Researcher: The surface this nanobody covers is a helix, the neighbouring strands and a short loop on an HMA domain-containing protein from Methyloversatilis.

Target: MNGPLPADVSGGTAETVVHSRIRIVGLNCPKCVVGLQATLEALPGVRQVAIHVEHGDVDVEHLQACDRERLFDAIEQAGYDAV

Starting binder: QVQLVESGGGSVQAGGSLRLSCAASGYTLSDANVGWFRQAPGKEREGVAALFPGLDLTYYADSVKGRFTVSLDNAKNTVYLQMNSLKPEDTALYYCAAYLEAYVYNRRESAFDYWGQGTQVTVSA

Structure prediction before any mutation:
């Protein structure tokens, strides 16, 4: 829902590894995954990106400090719609 | 059941070439994704190259682009890493690794479920 900014998280929660699955629209070529993967992995706190090409799902392993809004922003800046 | 066996490592002078092999049993590599990773002494293991046959993609680390080529021989169920113009910085233990989700693109080593034991490449100045 509404999460604090990563700087507001105390204790071990900013280092907590979470997994997010994000559906995207516009992923219709295999070469496009290379750019999307690079963009997401460049975000601080992103540990791993798995892109399921046939379904347009992006699974992201990330620190809680890198919240879902930052993932969405990066996907949209890469030229896709995150849903 | 999936087993990967690397071979082809050895010692070579800078500028030389080596071809590493990764022979698989228990699964057909054209249905899998295969990566080559390396670890030099005192450094973290890093991805070097990968082949994603179902997606028709290859990946190369910037440090090896233009010098290394990954390929698959379906008949032998073997992936090769051709390493040309070798540099002392390429000295490392080289691993092949695989995961079986053919249409999932992931380059991180933690995605790879099956690993060979590694083959040493040593490049002297």

Modeller: Structures and binding effects here are computed estimates, untested by experiment. Numbering is sequential, not by antibody convention. The binder's CDR2 meets the target's helix and loop, while CDR3 follows a strand. Every change is to the binder, and each candidate is compared with the baseline, the best design so far.

Researcher: In CDR3, V104 touches target A50 and H52, while N106 and R107 hydrogen-bond to target Q48 and Q37. What does V104F+N106L+R107G do to affinity?

Modeller: It lowers predicted affinity sharply, leaving no reliable pose. Added bulk or lost hydrogen bonds could be responsible.

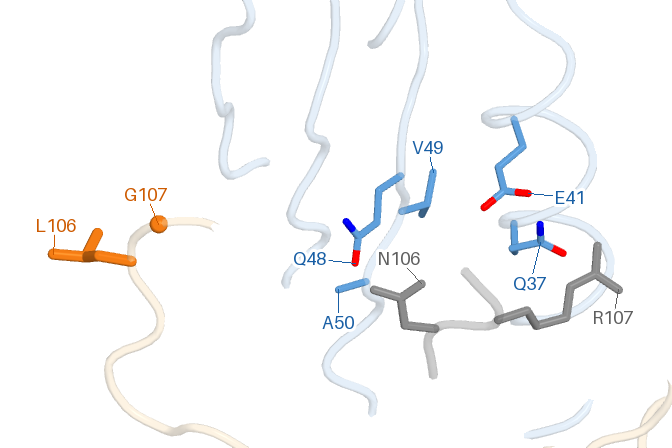
N106L and R107G overlaid on the earlier pose near target Q37, Q48 and A50, with old side chains gray, new ones orange and target residues blue. These views use one predicted model apiece and draw its polar contacts as dashes; a bond that most other predictions lack is treated as absent in the text.

Researcher: L55 in CDR2 rests against target V53. Is my colleague right that L55M binds more poorly?

Modeller: No, predicted binding is comparable. Methionine keeps that contact and reaches target P30, apparently an equivalent hydrophobic filler. Leucine stays.

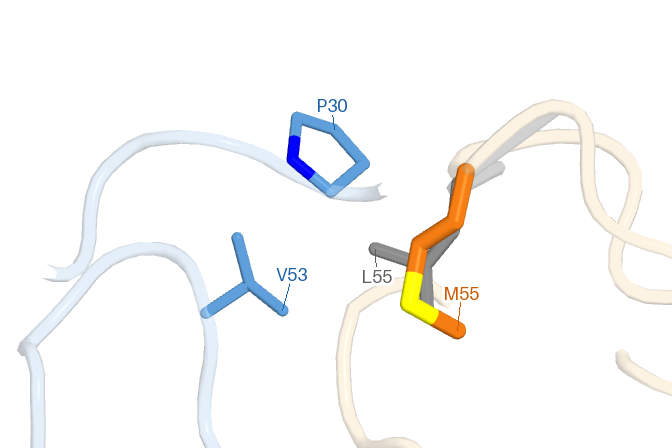
L55M beside target P30 and V53.

Researcher: Y103 makes a backbone hydrogen bond with target V53 and leans on E54. Binder A32 in CDR1 and A102 have no steady contacts. Evaluate A32L+A102D+Y103F.

Modeller: Predicted affinity decreases, and the binder's placement becomes uncertain. No single change can be blamed.

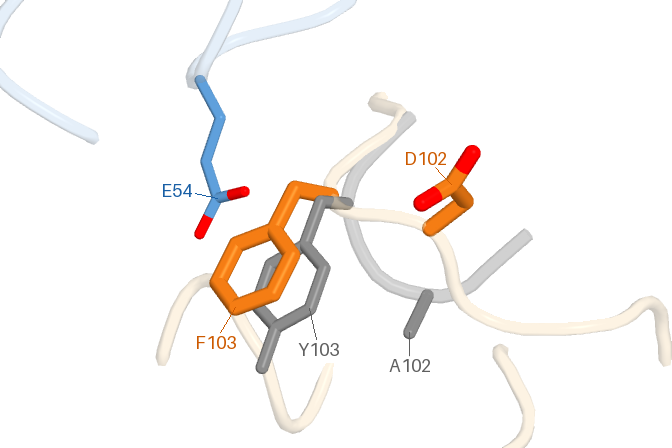
Y103F and A102D with target E54.

Researcher: L57 in CDR2 touches target K31 and V34. Does L57G+Y103R+R107K, which also replaces the side chains meeting target E54 and Q37, make the binder stickier?

Modeller: No, far less sticky in the prediction, with no convincing pose. Disturbing both binding loops together may remove too much support.

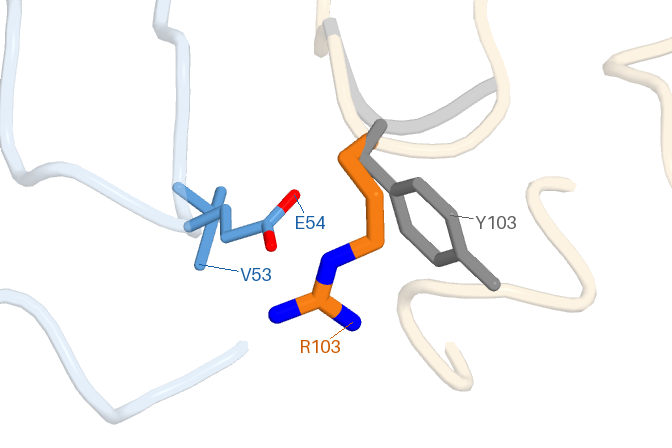
Y103R near target V53 and E54.

Researcher: Back to the leucine against target V53. Tell me if L55F compromises binding.

Modeller: No, modelled binding is intact. The ring touches target P30, V33 and V53, and binder D56 gains a salt bridge with target K31. The extra contacts bring no clear advantage, so the baseline stands.

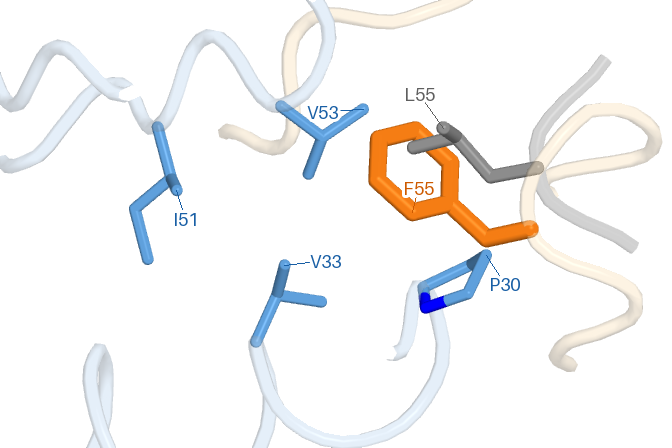
L55F among target P30, V33 and V53.

Researcher: Y105 lies against target V33, V34 and Q37, its backbone bonded to I51. Characterise L55D+Y105N+N106W, which also alters the contacts with target V53 and Q48.

Modeller: Very unfavourable: predicted binding suffers and no dependable pose emerges. Polar replacements probably suit the hydrophobic patches poorly, though tryptophan's bulk may contribute.

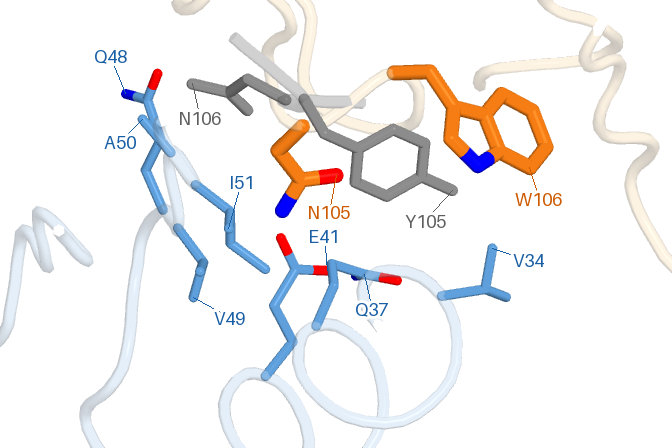
Y105N and N106W overlaid on the earlier pose near target V34, Q37, Q48 and I51.

Researcher: R108 in CDR3 hydrogen-bonds to the backbone of target R47 and touches Q48. What does R108H do to affinity?

Modeller: It raises predicted affinity, and becomes the baseline. Histidine keeps only the contact with target Q48. A compact ring may settle there more easily than a long, flexible cation, although the contacts alone don't explain the gain.

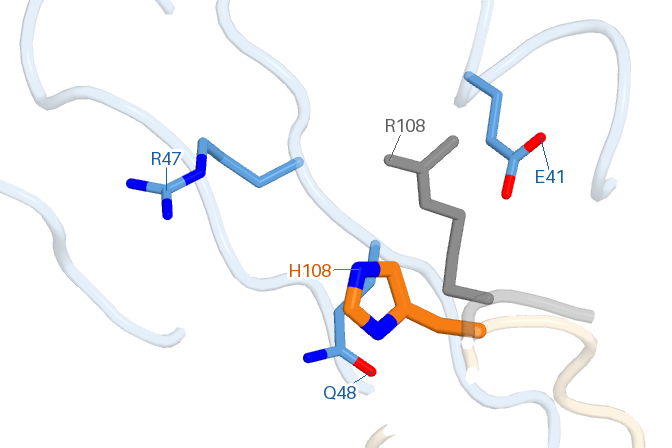
R108H near target E41, R47 and Q48.

Researcher: Now V104 touches target H52, N106 meets target Q48 and A50, and H108 also meets Q48. My colleague expects V104F+N106F+H108R to bind more poorly. Is that so?

Modeller: Yes, far more poorly by prediction, without a trustworthy pose. It undoes the histidine gain, and two new rings may crowd the target's strand.

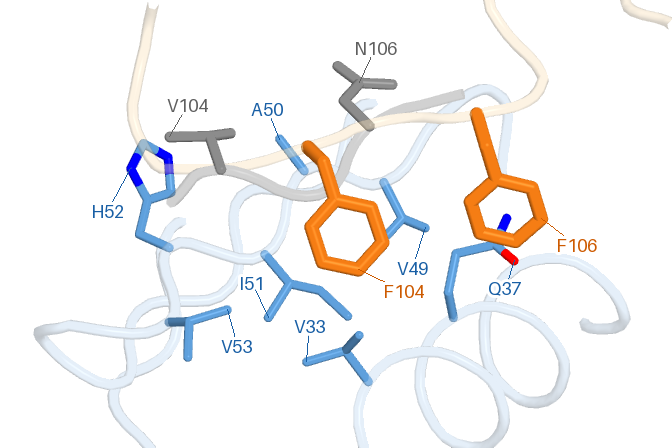
V104F and N106F overlaid on the earlier pose along target A50, I51 and H52.

Researcher: In this baseline R107 hydrogen-bonds to target Q37 and forms a salt bridge with E41. Evaluate R107T.

Modeller: There is no discernible effect on computed affinity. Threonine keeps the hydrogen bond but loses the salt bridge, suggesting that the charge is dispensable. Arginine stays.

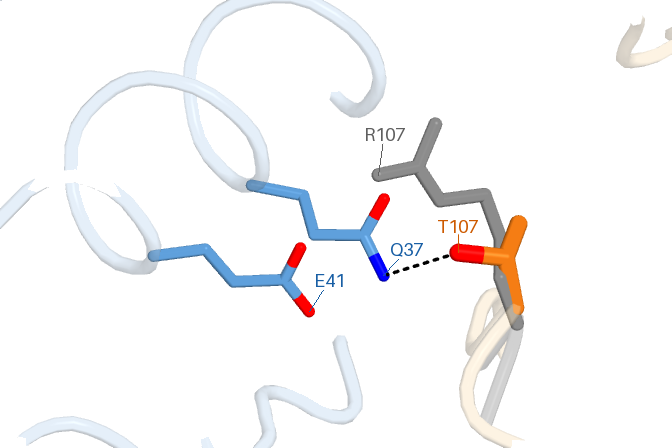
R107T with target Q37 and E41.

Researcher: L57 now touches target P30, K31 and V34, Y103 meets target V53 and E54, and N106 target Q48 and A50. Is L57W+Y103T+N106F stickier?

Modeller: No, it is predicted to be much less sticky, and its position is unresolved. Crowding or the missing tyrosine could each explain that.

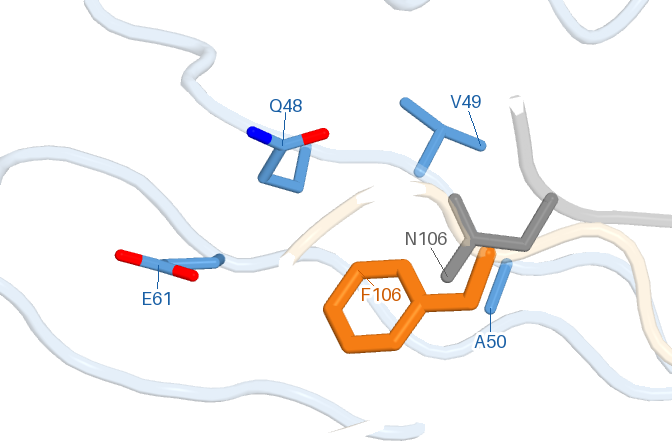
N106F near target Q48, V49 and A50.

Researcher: Take that same leucine on the target's helix alone. Tell me if L57V compromises binding.

Modeller: It doesn't; it strengthens predicted binding and is carried forward. Valine keeps target K31 and V34 but releases P30, while binder Y105 gains packing against target I51. The shorter side chain may let CDR3 seat more closely.

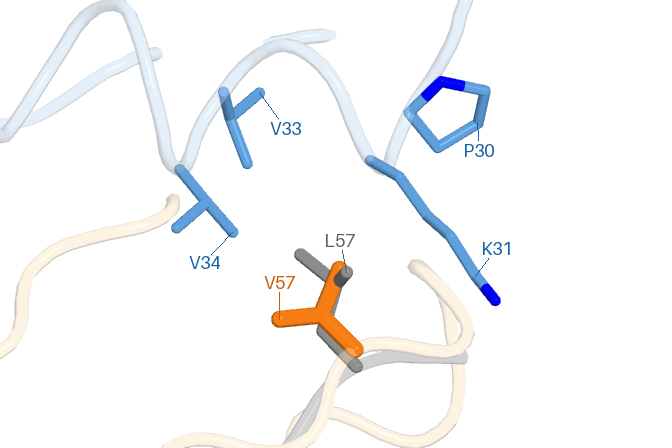
L57V beside target P30, K31 and V34.

Researcher: Binder G54 in CDR2 has no steady contact, Y105 covers target V33, V34, Q37 and I51, and H108 touches target Q48. Characterise G54S+Y105F+H108Y.

Modeller: Favourable: predicted binding improves, and all three enter the baseline. S54 still has no steady partner, and F105 keeps its contacts except target V34. Y108 hydrogen-bonds to target E41 and lies against Q48 and V49, while binder N106 and S110 lose their hydrogen bonds to target Q48. Tyrosine's reach plausibly helps, but the credit is shared.

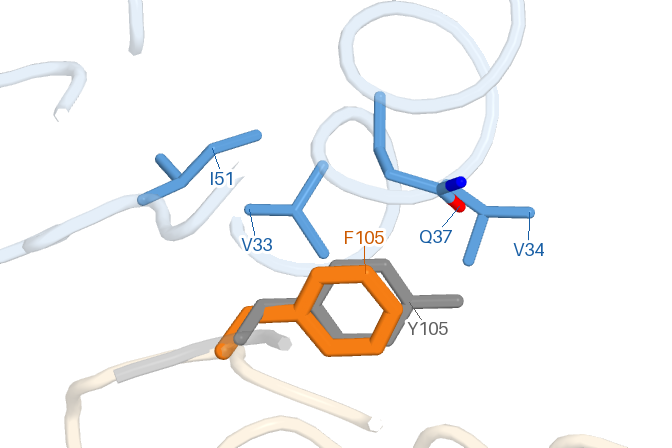
Y105F among target V33, V34, Q37 and I51.

Researcher: Y103 still bonds to target V53 and leans on E54. What does Y103V do to affinity?

Modeller: It lowers predicted affinity greatly. The backbone bond survives, but the packing on target E54 disappears, so the large side chain seems important in itself.

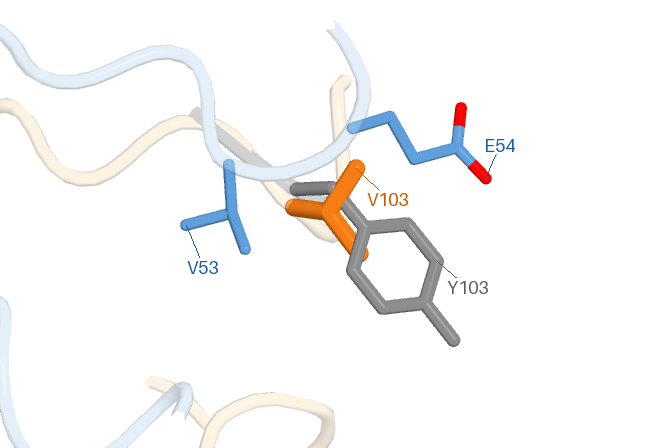
Y103V beside target V53 and E54.

Researcher: V104 touches target H52, F105 target V33, Q37 and I51, and Y108 target E41, Q48 and V49. Does V104I+F105Y+Y108R bind more poorly, as my colleague thinks?

Modeller: Yes, the prediction agrees. I104 keeps target H52, and Y105 regains target V34. R108 forms a salt bridge with target E41 but loses V49. Binder N106 and S110 bond to target Q48 again, yet these added polar contacts apparently don't compensate.

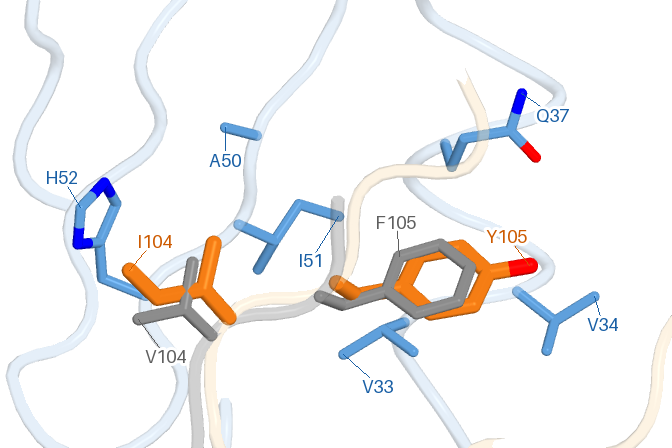
F105Y and V104I near target V33, V34, I51 and H52.

Researcher: L55 touches target P30 and V53, D56 pairs with target K31, and Y108 spans target E41, Q48 and V49. Evaluate L55I+D56K+Y108Q.

Modeller: Predicted affinity falls steeply, and the pose shifts. I55 keeps only target V53, K56 just grazes target P30, and binder V57 loses its hold on the helix. Q108 hydrogen-bonds to target E41 and the R47 backbone. Repulsion between the new lysine and target K31 is a plausible contributor.

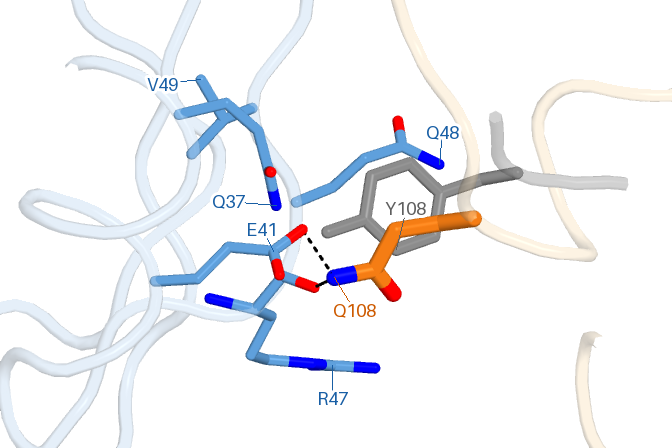
Y108Q near target E41, R47 and Q48.

Researcher: Does Y108R alone, replacing the ring on target Q48 and V49 and its bond to E41, make the binder stickier?

Modeller: No, less sticky in the model. Arginine makes a salt bridge with target E41 and restores the neighbouring hydrogen bonds to Q48, but loses V49. Together with the histidine result, this suggests that a ring suits the site better than a positive charge.

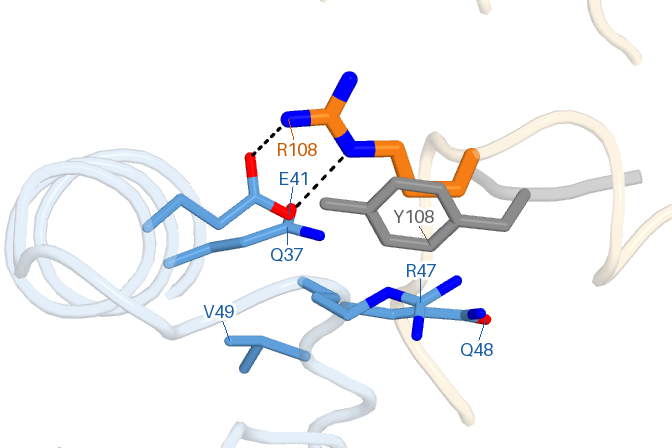
Y108R near target E41, Q48 and V49.

Researcher: A102 in CDR3 has no lasting target contact. Tell me if A102P compromises binding.

Modeller: No, predicted binding holds. Proline has no steady contact either, and the loop apparently tolerates its rigidity. Alanine stays.

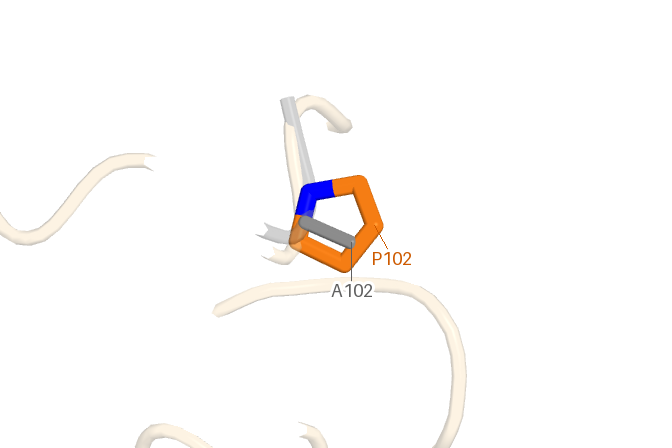
A102P, with no target residue close enough to draw.

Researcher: L55 sits between target P30 and V53. Characterise L55S.

Modeller: Strongly unfavourable for predicted binding. Serine touches target P30 but loses V53. Since methionine and phenylalanine are tolerated, the position probably needs hydrophobic bulk.

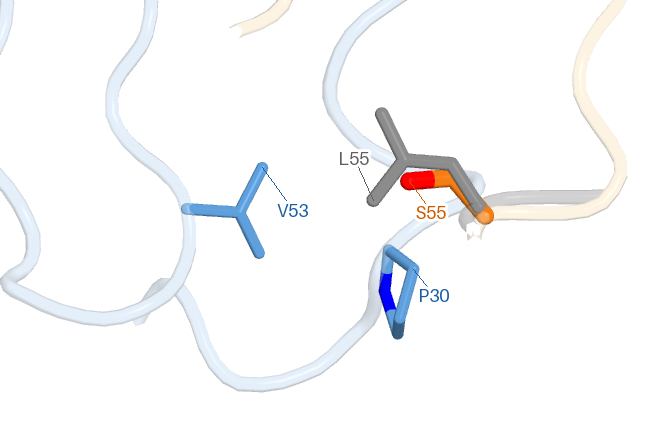
L55S beside target P30 and V53.

Researcher: Which design is best overall, and what does this target want?

Modeller: The best carries G54S+L57V+Y105F+R108Y. It is predicted to bind far better than the starting design, with moderate confidence in the interface.

Final binder: QVQLVESGGGSVQAGGSLRLSCAASGYTLSDANVGWFRQAPGKEREGVAALFPSLDVTYYADSVKGRFTVSLDNAKNTVYLQMNSLKPEDTALYYCAAYLEAYVFNRYESAFDYWGQGTQVTVSA

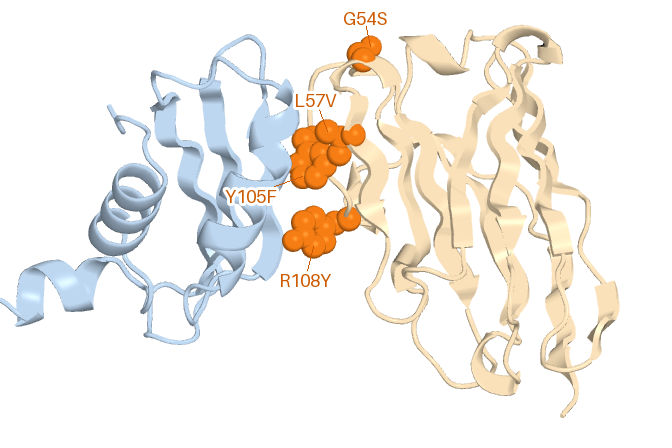
The final complex, target pale blue and binder pale orange, with side chains that differ from the start as orange spheres.

The predictions favor a CDR3 anchored by backbone bonds to target I51 and V53, with three aromatic side chains: binder Y103 on target E54, F105 on target V33, Q37 and I51, and Y108 across target Q48 and V49, its hydroxyl reaching E41. In CDR2 they favor a sizeable hydrophobic residue at 55 and valine over leucine at 57. Binder D56 complements target K31, though its contribution is never isolated. Binder positions 102 and 107 allow some variation.

They disfavor serine at binder position 55, valine at 103 and arginine at 108. Large rings at 104 or 106 appear only in combinations that fare badly, so those warrant caution. Overall, well-fitted packing seems to count for more here than extra hydrogen bonds or salt bridges.